# Reading the interface between a minibinder and a DUF2513 protein

The target is a DUF2513 domain-containing protein from Bacteroidales, possibly one domain of it: MITSKTQAAIAVLNDIYAGGDIIRADACQLTEQDMDILLSKLLSAGLIKLSDKGDSRDIQVYSPARDSSDVSLLDILEATGEHLDCNHPTTEEFHMRYGKAAQKLGIVNYITREYLKEIKLFEL

The starting design is a 66-residue minibinder with three helices: MKKLRELKGEDRESLIEIIEEFFDIIDKHIEKIELMEESGGDEEEFEEIMEEFLDDIIEFYEKFKQ

Structure prediction before any mutation:
């Protein structure tokens, strides 16, 4: 299931990439604190950037850092730190303990990442 | 997502349903792996989980070849 944080990130990115009006992001009902945290994560991940006119409105201080076709669901999930952080137990200790089965999980992790990379912001 | 768009409609609602089904499969099996690690499970238990995980993934992709 797509988390509320990931859905909020999609909504915010779509508003920013569509010209900055707050349309989809308002429906997410994020607190001001959660919105600030989200924007900080998107900025740090290189999905948005501060515009030259970062002065009058919260969402208008941000602009696209990429073409919308170059932003994938994988990029969004990595920026929010969701799902992928909790789904990748592939440490060296894990491999030593679980042998060949750990290799299978590595294959699944790779396939998962490729699948998510193929899904683009403009489709969401 | 090799053929997913080619084999299935690309409208937003249909895509969201496909993505949520994919995450449901991932979440189900990652939870099993986490519980196994917490309980001190062994390689045999993990092999059983991974067999089911891969079967579900294959079944998911086979659905979209039609």

Much of the site lies along a helical stretch of the target, running from F94 and Y98 past K104, L105 and V108 to I111 and Y115. Beside it are the target's N-terminal M1 and I2, a segment around H83 and D85, and the C-terminal residues. The binder meets this surface mainly with helices 2 and 3.

All structures and changes in binding here come from computation, and none from experiment. Each round makes one or two substitutions in the parent, the best design so far, and is compared with it.

## Helix 2 and the binder's N-terminal region

What does I30Y do in the middle of helix 2? It gives a large predicted gain. The isoleucine rests against the target's C86, whereas the tyrosine lies against D85 and L105 and makes hydrogen bonds to N109 and the D85 backbone. The likely reason is that a long aromatic side chain spans this partly polar, partly hydrophobic patch, which a short branched one cannot. The I30Y design becomes the parent.

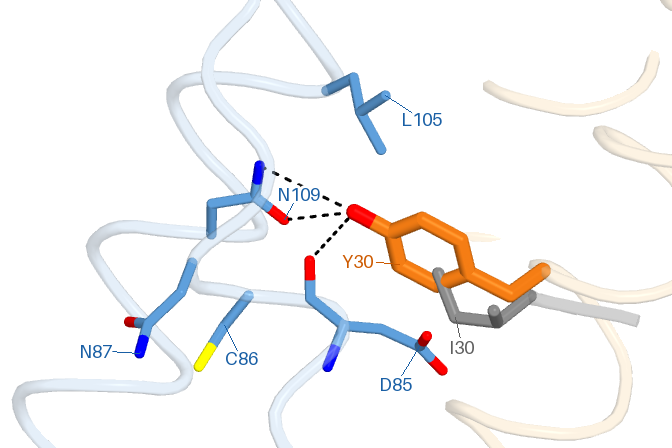
I30Y near the target's D85, C86, L105 and N109, with the old side chain gray, the new one orange and target residues blue. Throughout, dashed lines are the polar contacts of just the one model drawn; some don't hold up in repeat predictions, and the text doesn't count them.

How does K8Q+F53Y compare? It is a poorer predicted binder. In helix 1, the lysine lies against the target's E123, and the glutamine has no lasting contact. In helix 3, either ring at position 53 sits on the target's V108. Removing a positive charge near a glutamate could hurt, as could putting a hydroxyl beside a hydrophobic residue, but the pair does not show which matters. Neither is kept.

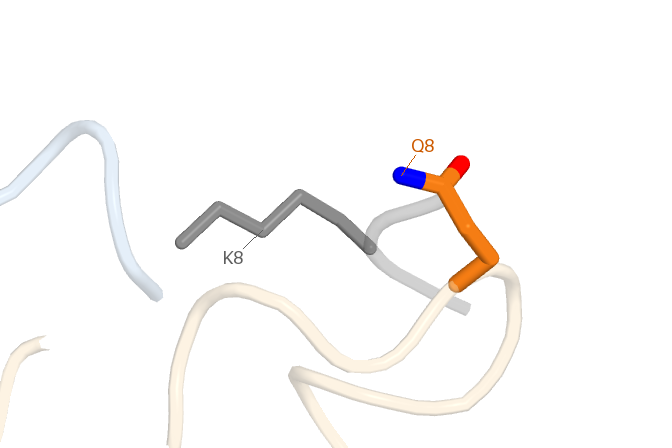
K8Q, with the old binder laid onto the new pose and no target residue near enough to draw.

What follows from R12Y+E47R? The design scores about level with the parent. Tyrosine at position 12 of helix 2 removes a positive charge near the target's R24 and stays against L124, but gives up the hydrogen bond to the L124 backbone. In helix 3, arginine 47 loses the glutamate's salt bridge to the target's K104 and only grazes A101. Relief of repulsion may offset the lost bonds, or none of these may count for much. The parent stays.

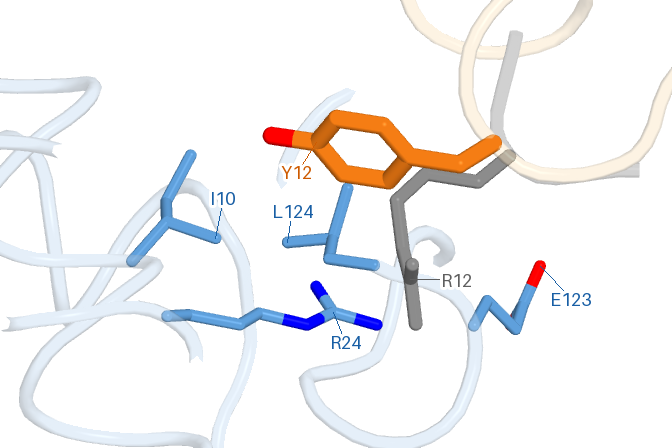
R12Y with the target's I10, R24, E123 and L124.

## The end of helix 3 and the middle of the interface

What happens with F60A+F64L, near the end of helix 3? The result is a better predicted binder. Position 60 only brushes the target's Y115, as either phenylalanine or alanine. F64 has no persistent contact, but the leucine settles against the target's Y115 and I119, and the binder's I57 and Y61 now meet I111. Shedding bulk may let this end of the helix fit more closely, though the round cannot divide the credit. Y30 loses its hydrogen bond to the target's D85 backbone, so that bond seems dispensable. Both substitutions are carried forward.

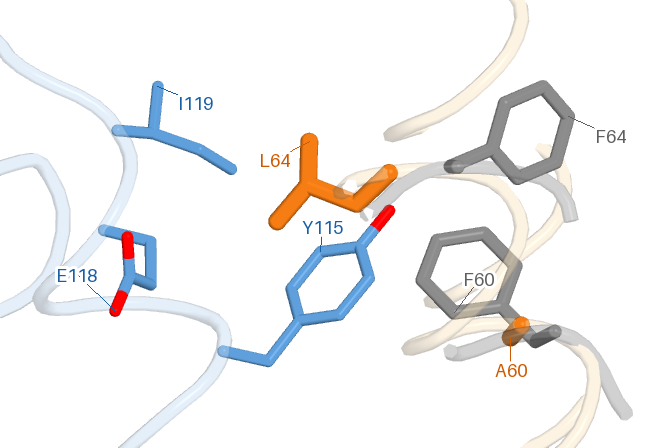
F60A+F64L near the target's Y115, E118 and I119, with the old binder laid onto the new pose.

How does F23L fare in helix 2? It scores below the parent. The phenylalanine touches the target's I2, L77, H83 and L116, a mostly hydrophobic pocket, while leucine reaches only H83. A new hydrogen bond from the binder's D27 to H83 does not make up the difference. Since leucine is also hydrophobic, the inference is that this pocket needs the reach and broad face of the ring. F23 stays.

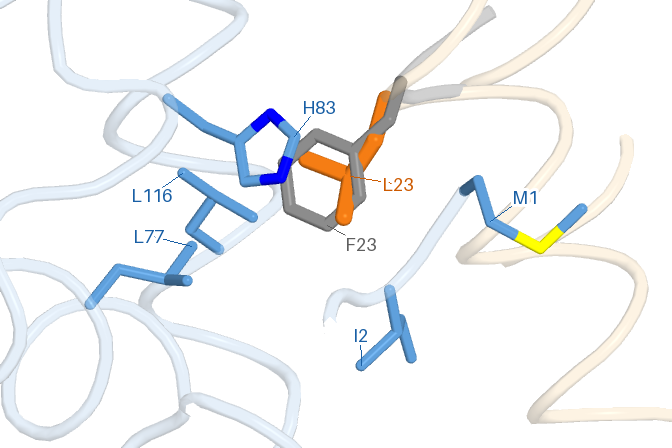
F23L among the target's M1, I2, L77, H83 and L116.

What is the effect of K3Y+M50L? The pair brings a predicted loss and is dropped. Position 3, in the binder's opening loop, has no stable contact in either form. In helix 3, leucine 50 retains methionine's contacts with the target's A101, K104 and L105 but misses V108, and the binder's Y30 comes away from L105. A branched side chain may fit less comfortably here than flexible methionine, although an indirect effect of K3Y cannot be excluded.

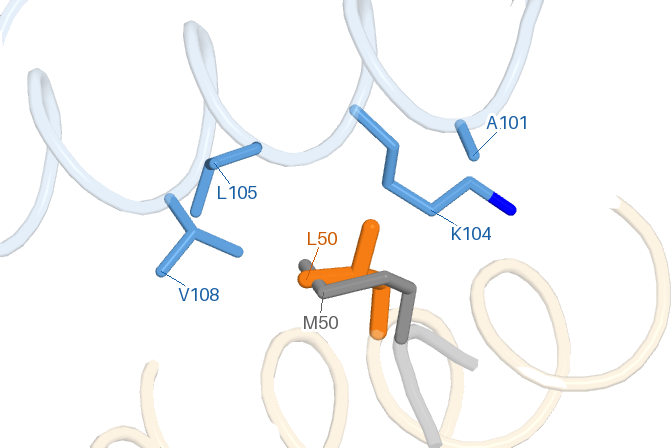
M50L with the target's A101, K104, L105 and V108.

Where does F23L+Y30N stand? This design is a poorer predicted binder than the parent. Leucine 23 again touches only the target's H83. Asparagine 30 makes hydrogen bonds to the backbone of the target's H83 and C86 and lies against D85 and C86, but lacks tyrosine's contacts with L105 and N109. F23L is unfavorable by itself, so the effect of Y30N is unclear, except that its new bonds do not rescue the pair. The parent is unchanged.

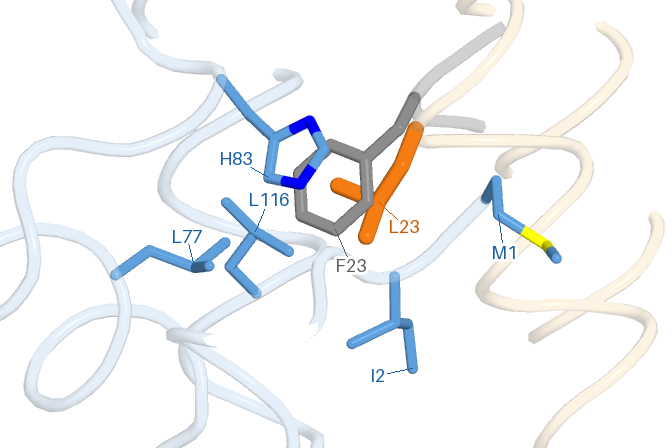
F23L, from F23L+Y30N, with the target's M1, I2, L77, H83 and L116.

## Acidic positions on helix 2 and hydrophobic positions on helix 3

What does E37D do at the far end of helix 2? Predicted binding is essentially unchanged. The glutamate skims the target's F94 and Y98, while the aspartate forms a salt bridge with R97 and a hydrogen bond to Y98. Such bonds at the rim of an interface compete with water, which may explain why they add so little. E37 is retained.

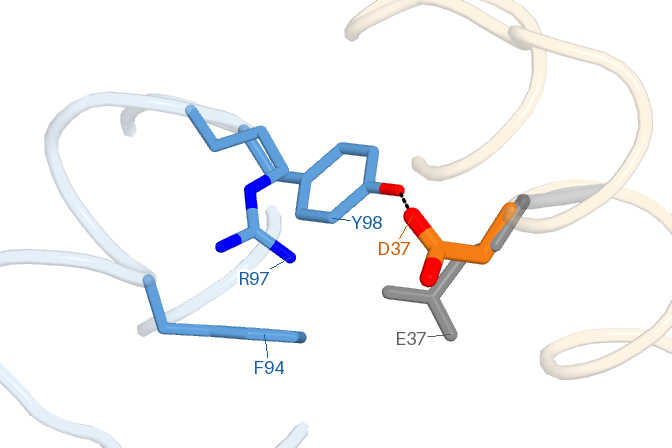
E37D near the target's F94, R97 and Y98.

How does the binder respond to D24V? It scores about the same as the parent. The aspartate, in helix 2, makes a hydrogen bond to the backbone of the target's M1, and valine makes no lasting contact. That bond apparently contributes little, perhaps because it involves an exposed chain end. The substitution is not adopted.

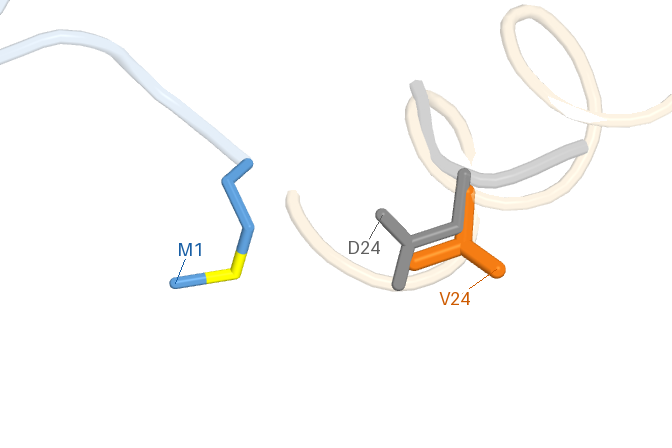
D24V beside the target's M1.

And D24E, at the same position? There is no clear predicted gain or loss. The longer acid rests against the target's M1 in place of the backbone hydrogen bond. With aspartate, valine and glutamate all comparable, position 24 seems to need neither that bond nor a negative charge. D24 remains.

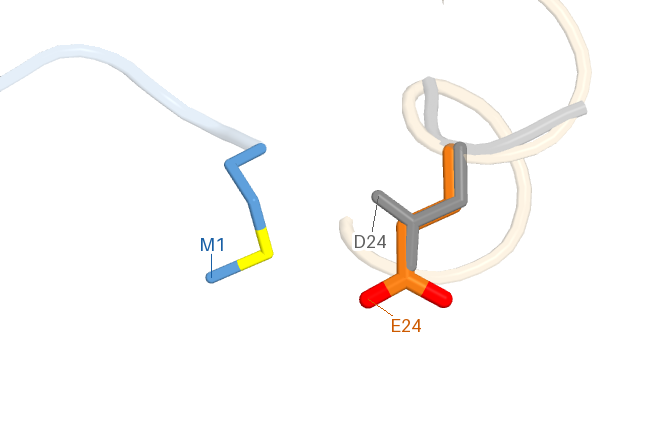
D24E beside the target's M1.

What comes of E20D+I57V? The pair scores above the parent. Each substitution shortens a side chain by one carbon while preserving its main contact. In helix 2, aspartate 20 still touches the target's M1 and bonds to the I2 backbone, though it no longer packs against I2. In helix 3, valine 57 sits on the target's I111 as isoleucine does. Elsewhere, the binder's E51 gains a salt bridge to the target's K104, while M50 leaves V108 and F46 leaves A101. A small adjustment of the pose is plausible, but the contacts give no clear explanation and single out neither substitution. This design is the new parent.

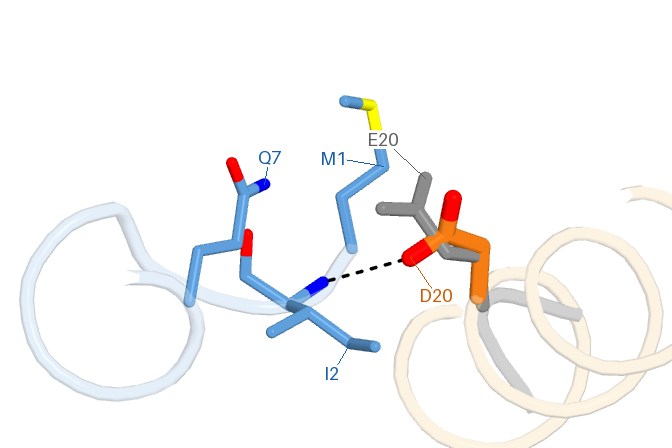
E20D with the target's M1, I2 and Q7.

## Helix 3 and the loop before it

What happens when A60F restores the starting residue at position 60? The predicted loss is large. The ring does lie against the target's Y115, which alanine hardly reaches. However, the binder's L64 loses the target's I119, the salt bridge from E51 to K104 breaks, and the G41 backbone loses its hydrogen bond to Y98. Changes so far apart suggest that the bulky ring alters how the whole helix sits. This single substitution shows that alanine is strongly preferred over phenylalanine in the present parent, even though it touches the target less. A60 stays.

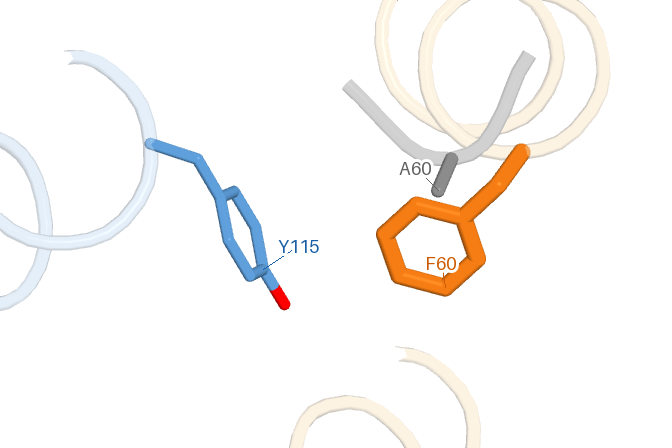
A60F next to the target's Y115.

How does E62N compare, two residues along? It is neither a better nor a poorer predicted binder. Neither side chain holds a contact with the target, and the neighboring Y61 picks up one with the target's E114 to no evident effect. The charge at position 62 appears unimportant, and the parent stands.

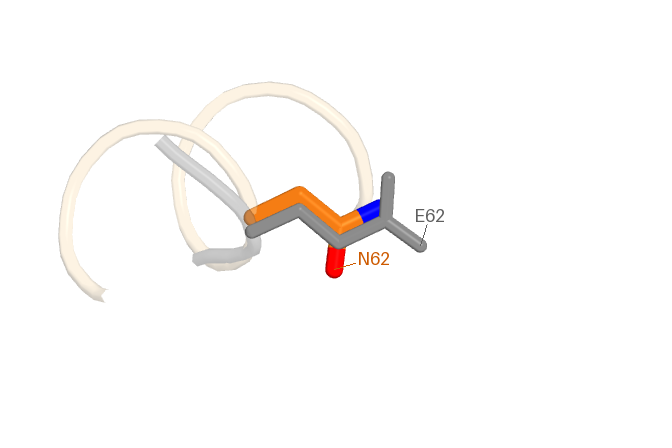
E62N, with no target residue close enough to appear.

What does D42L change in the loop between helices 2 and 3? The design scores on a par with the parent. Aspartate and leucine both just brush the target's Y98. A hydrophobic side chain presumably helps only if it can be buried against something, and this one finds little to cover. It is not kept.

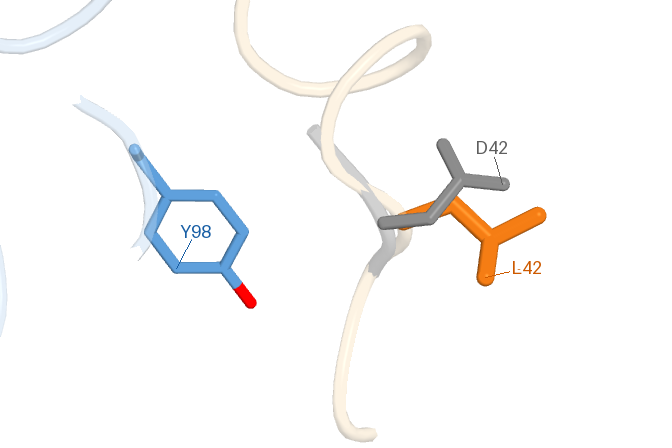
D42L near the target's Y98.

What is the outcome of E37V+M50A? Predicted binding holds roughly steady, so the parent is retained. Valine 37, like glutamate, only grazes the target's F94. Alanine 50 still meets the target's A101, K104 and L105, and the binder's I33 gains contact with L105 as Y30 loses it, while E51 and L54 lie against K104. Position 50 seems close enough to the target for a methyl group to serve. This argues against blaming the earlier K3Y+M50L loss simply on leucine's shorter reach, although both the parent and the accompanying substitution differ.

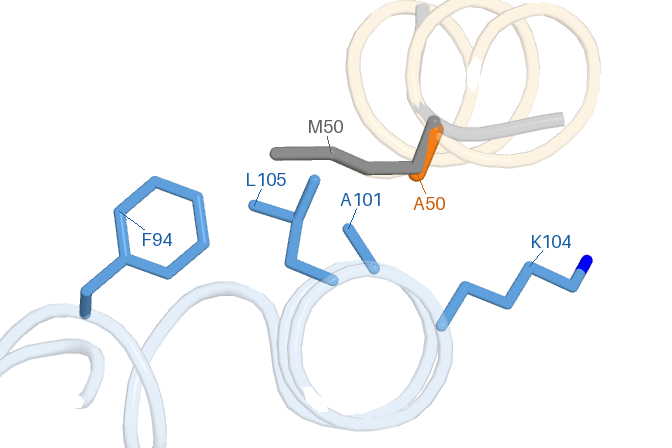
M50A with the target's F94, A101, K104 and L105.

## The aromatic positions and their neighbors

How does I18N+F23S fare in helix 2? It scores below the parent. Asparagine 18 keeps the backbone hydrogen bond to the target's Y115 and adds one from its side chain. Serine 23 touches the target's M1 and bonds to its backbone, but abandons I2, L77, H83 and L116. The binder's I16 and D20 also lose their hold on the target's I2. Given the F23L result, the emptied pocket is the likeliest cause, though I18N may contribute. Both are dropped.

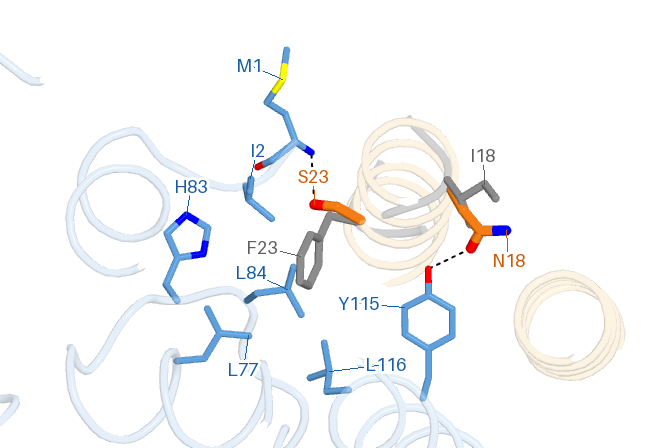
I18N+F23S with the target's M1, I2, L77, H83, Y115 and L116.

What does F46V do early in helix 3? It makes no appreciable predicted difference. Phenylalanine lies against the target's F94 and Y98, and valine keeps only Y98. The contact with F94 therefore seems to be worth little, perhaps because it sits at the edge of the site and not in a pocket. The parent keeps F46.

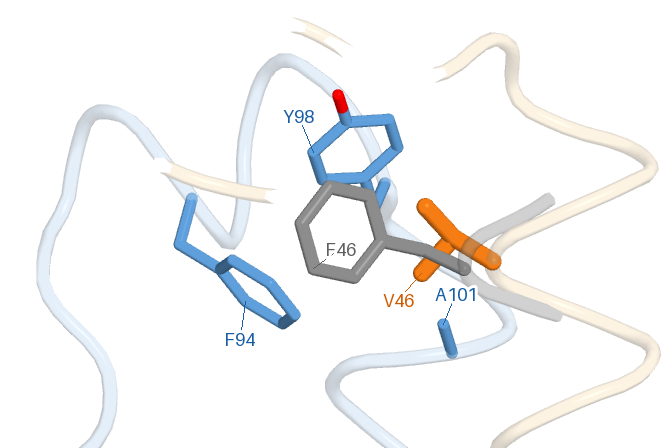
F46V near the target's F94, Y98 and A101.

Where does Y30W+E43P land? It scores close to the parent and does not replace it. Tryptophan 30 still covers the target's D85 and L105 and also reaches H88, but lacks the hydrogen bond to N109. At the start of helix 3, where proline is often tolerated, P43 rests on the target's Y98, which the glutamate only skims. Unless the substitutions offset each other, a large ring at position 30 appears to matter more than that particular hydrogen bond.

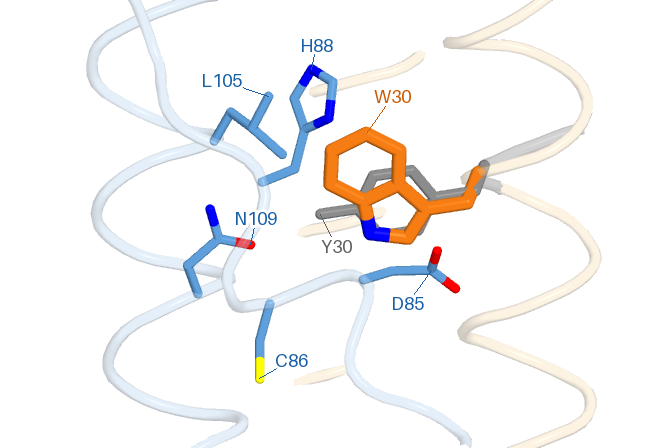
Y30W with the target's D85, C86, H88, L105 and N109.

What results from F22Y+F23N in helix 2? The pair gives a predicted loss and is not kept. Tyrosine 22 preserves the ring's contacts with the target's T112 and Y115 and adds a hydrogen bond to T112. Asparagine 23, like serine, touches only the target's M1 and bonds to its backbone, and the binder's I16 and D20 again let go of I2. The vacated pocket probably accounts for the loss, leaving the merit of F22Y unknown.

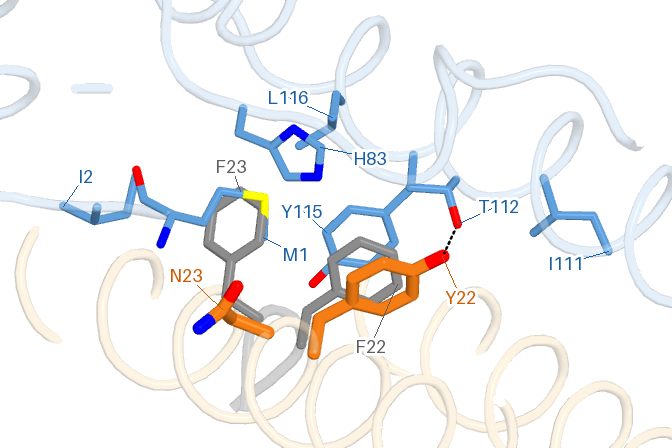
F22Y+F23N with the target's M1, I2, H83, T112, Y115 and L116.

## The resulting interface

The best design carries E20D+I30Y+I57V+F60A+F64L. It is a far better predicted binder than the starting design, and its interface is modelled with confidence.

Its sequence is: MKKLRELKGEDRESLIEIIDEFFDIIDKHYEKIELMEESGGDEEEFEEIMEEFLDDVIEAYEKLKQ

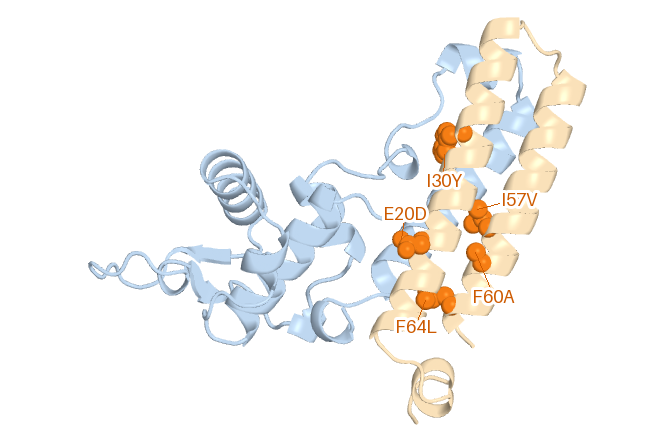
The whole final complex, with the target pale blue, the binder pale orange and the side chains that differ from the start as orange spheres.

On helix 2, the predictions favor two aromatic anchors. Phenylalanine at binder position 23 fills the pocket formed by the target's I2, L77, H83 and L116, and every design that replaces it scores below its parent. Position 30 favors a large ring across the target's D85 and L105, with tyrosine well supported and tryptophan apparently tolerated. The binder's I19 and F22 extend the hydrophobic face, though neither is tested alone.

On helix 3, the predictions favor modest bulk near the target's I111, Y115 and I119. Alanine at binder position 60 has the clearest support. Leucine at 64 and valine at 57, like aspartate at 20 on helix 2, belong to favorable pairs without separate evidence of their own. Binder positions 24, 37, 42, 46 and 62 accept the alternatives tried with little predicted effect.

The main things to avoid, by these predictions, are a smaller or polar side chain at 23 and a bulky ring at 60. Added hydrogen bonds and salt bridges at the rim are not enough by themselves, and a new contact is best judged by what it does to the fit of the whole interface.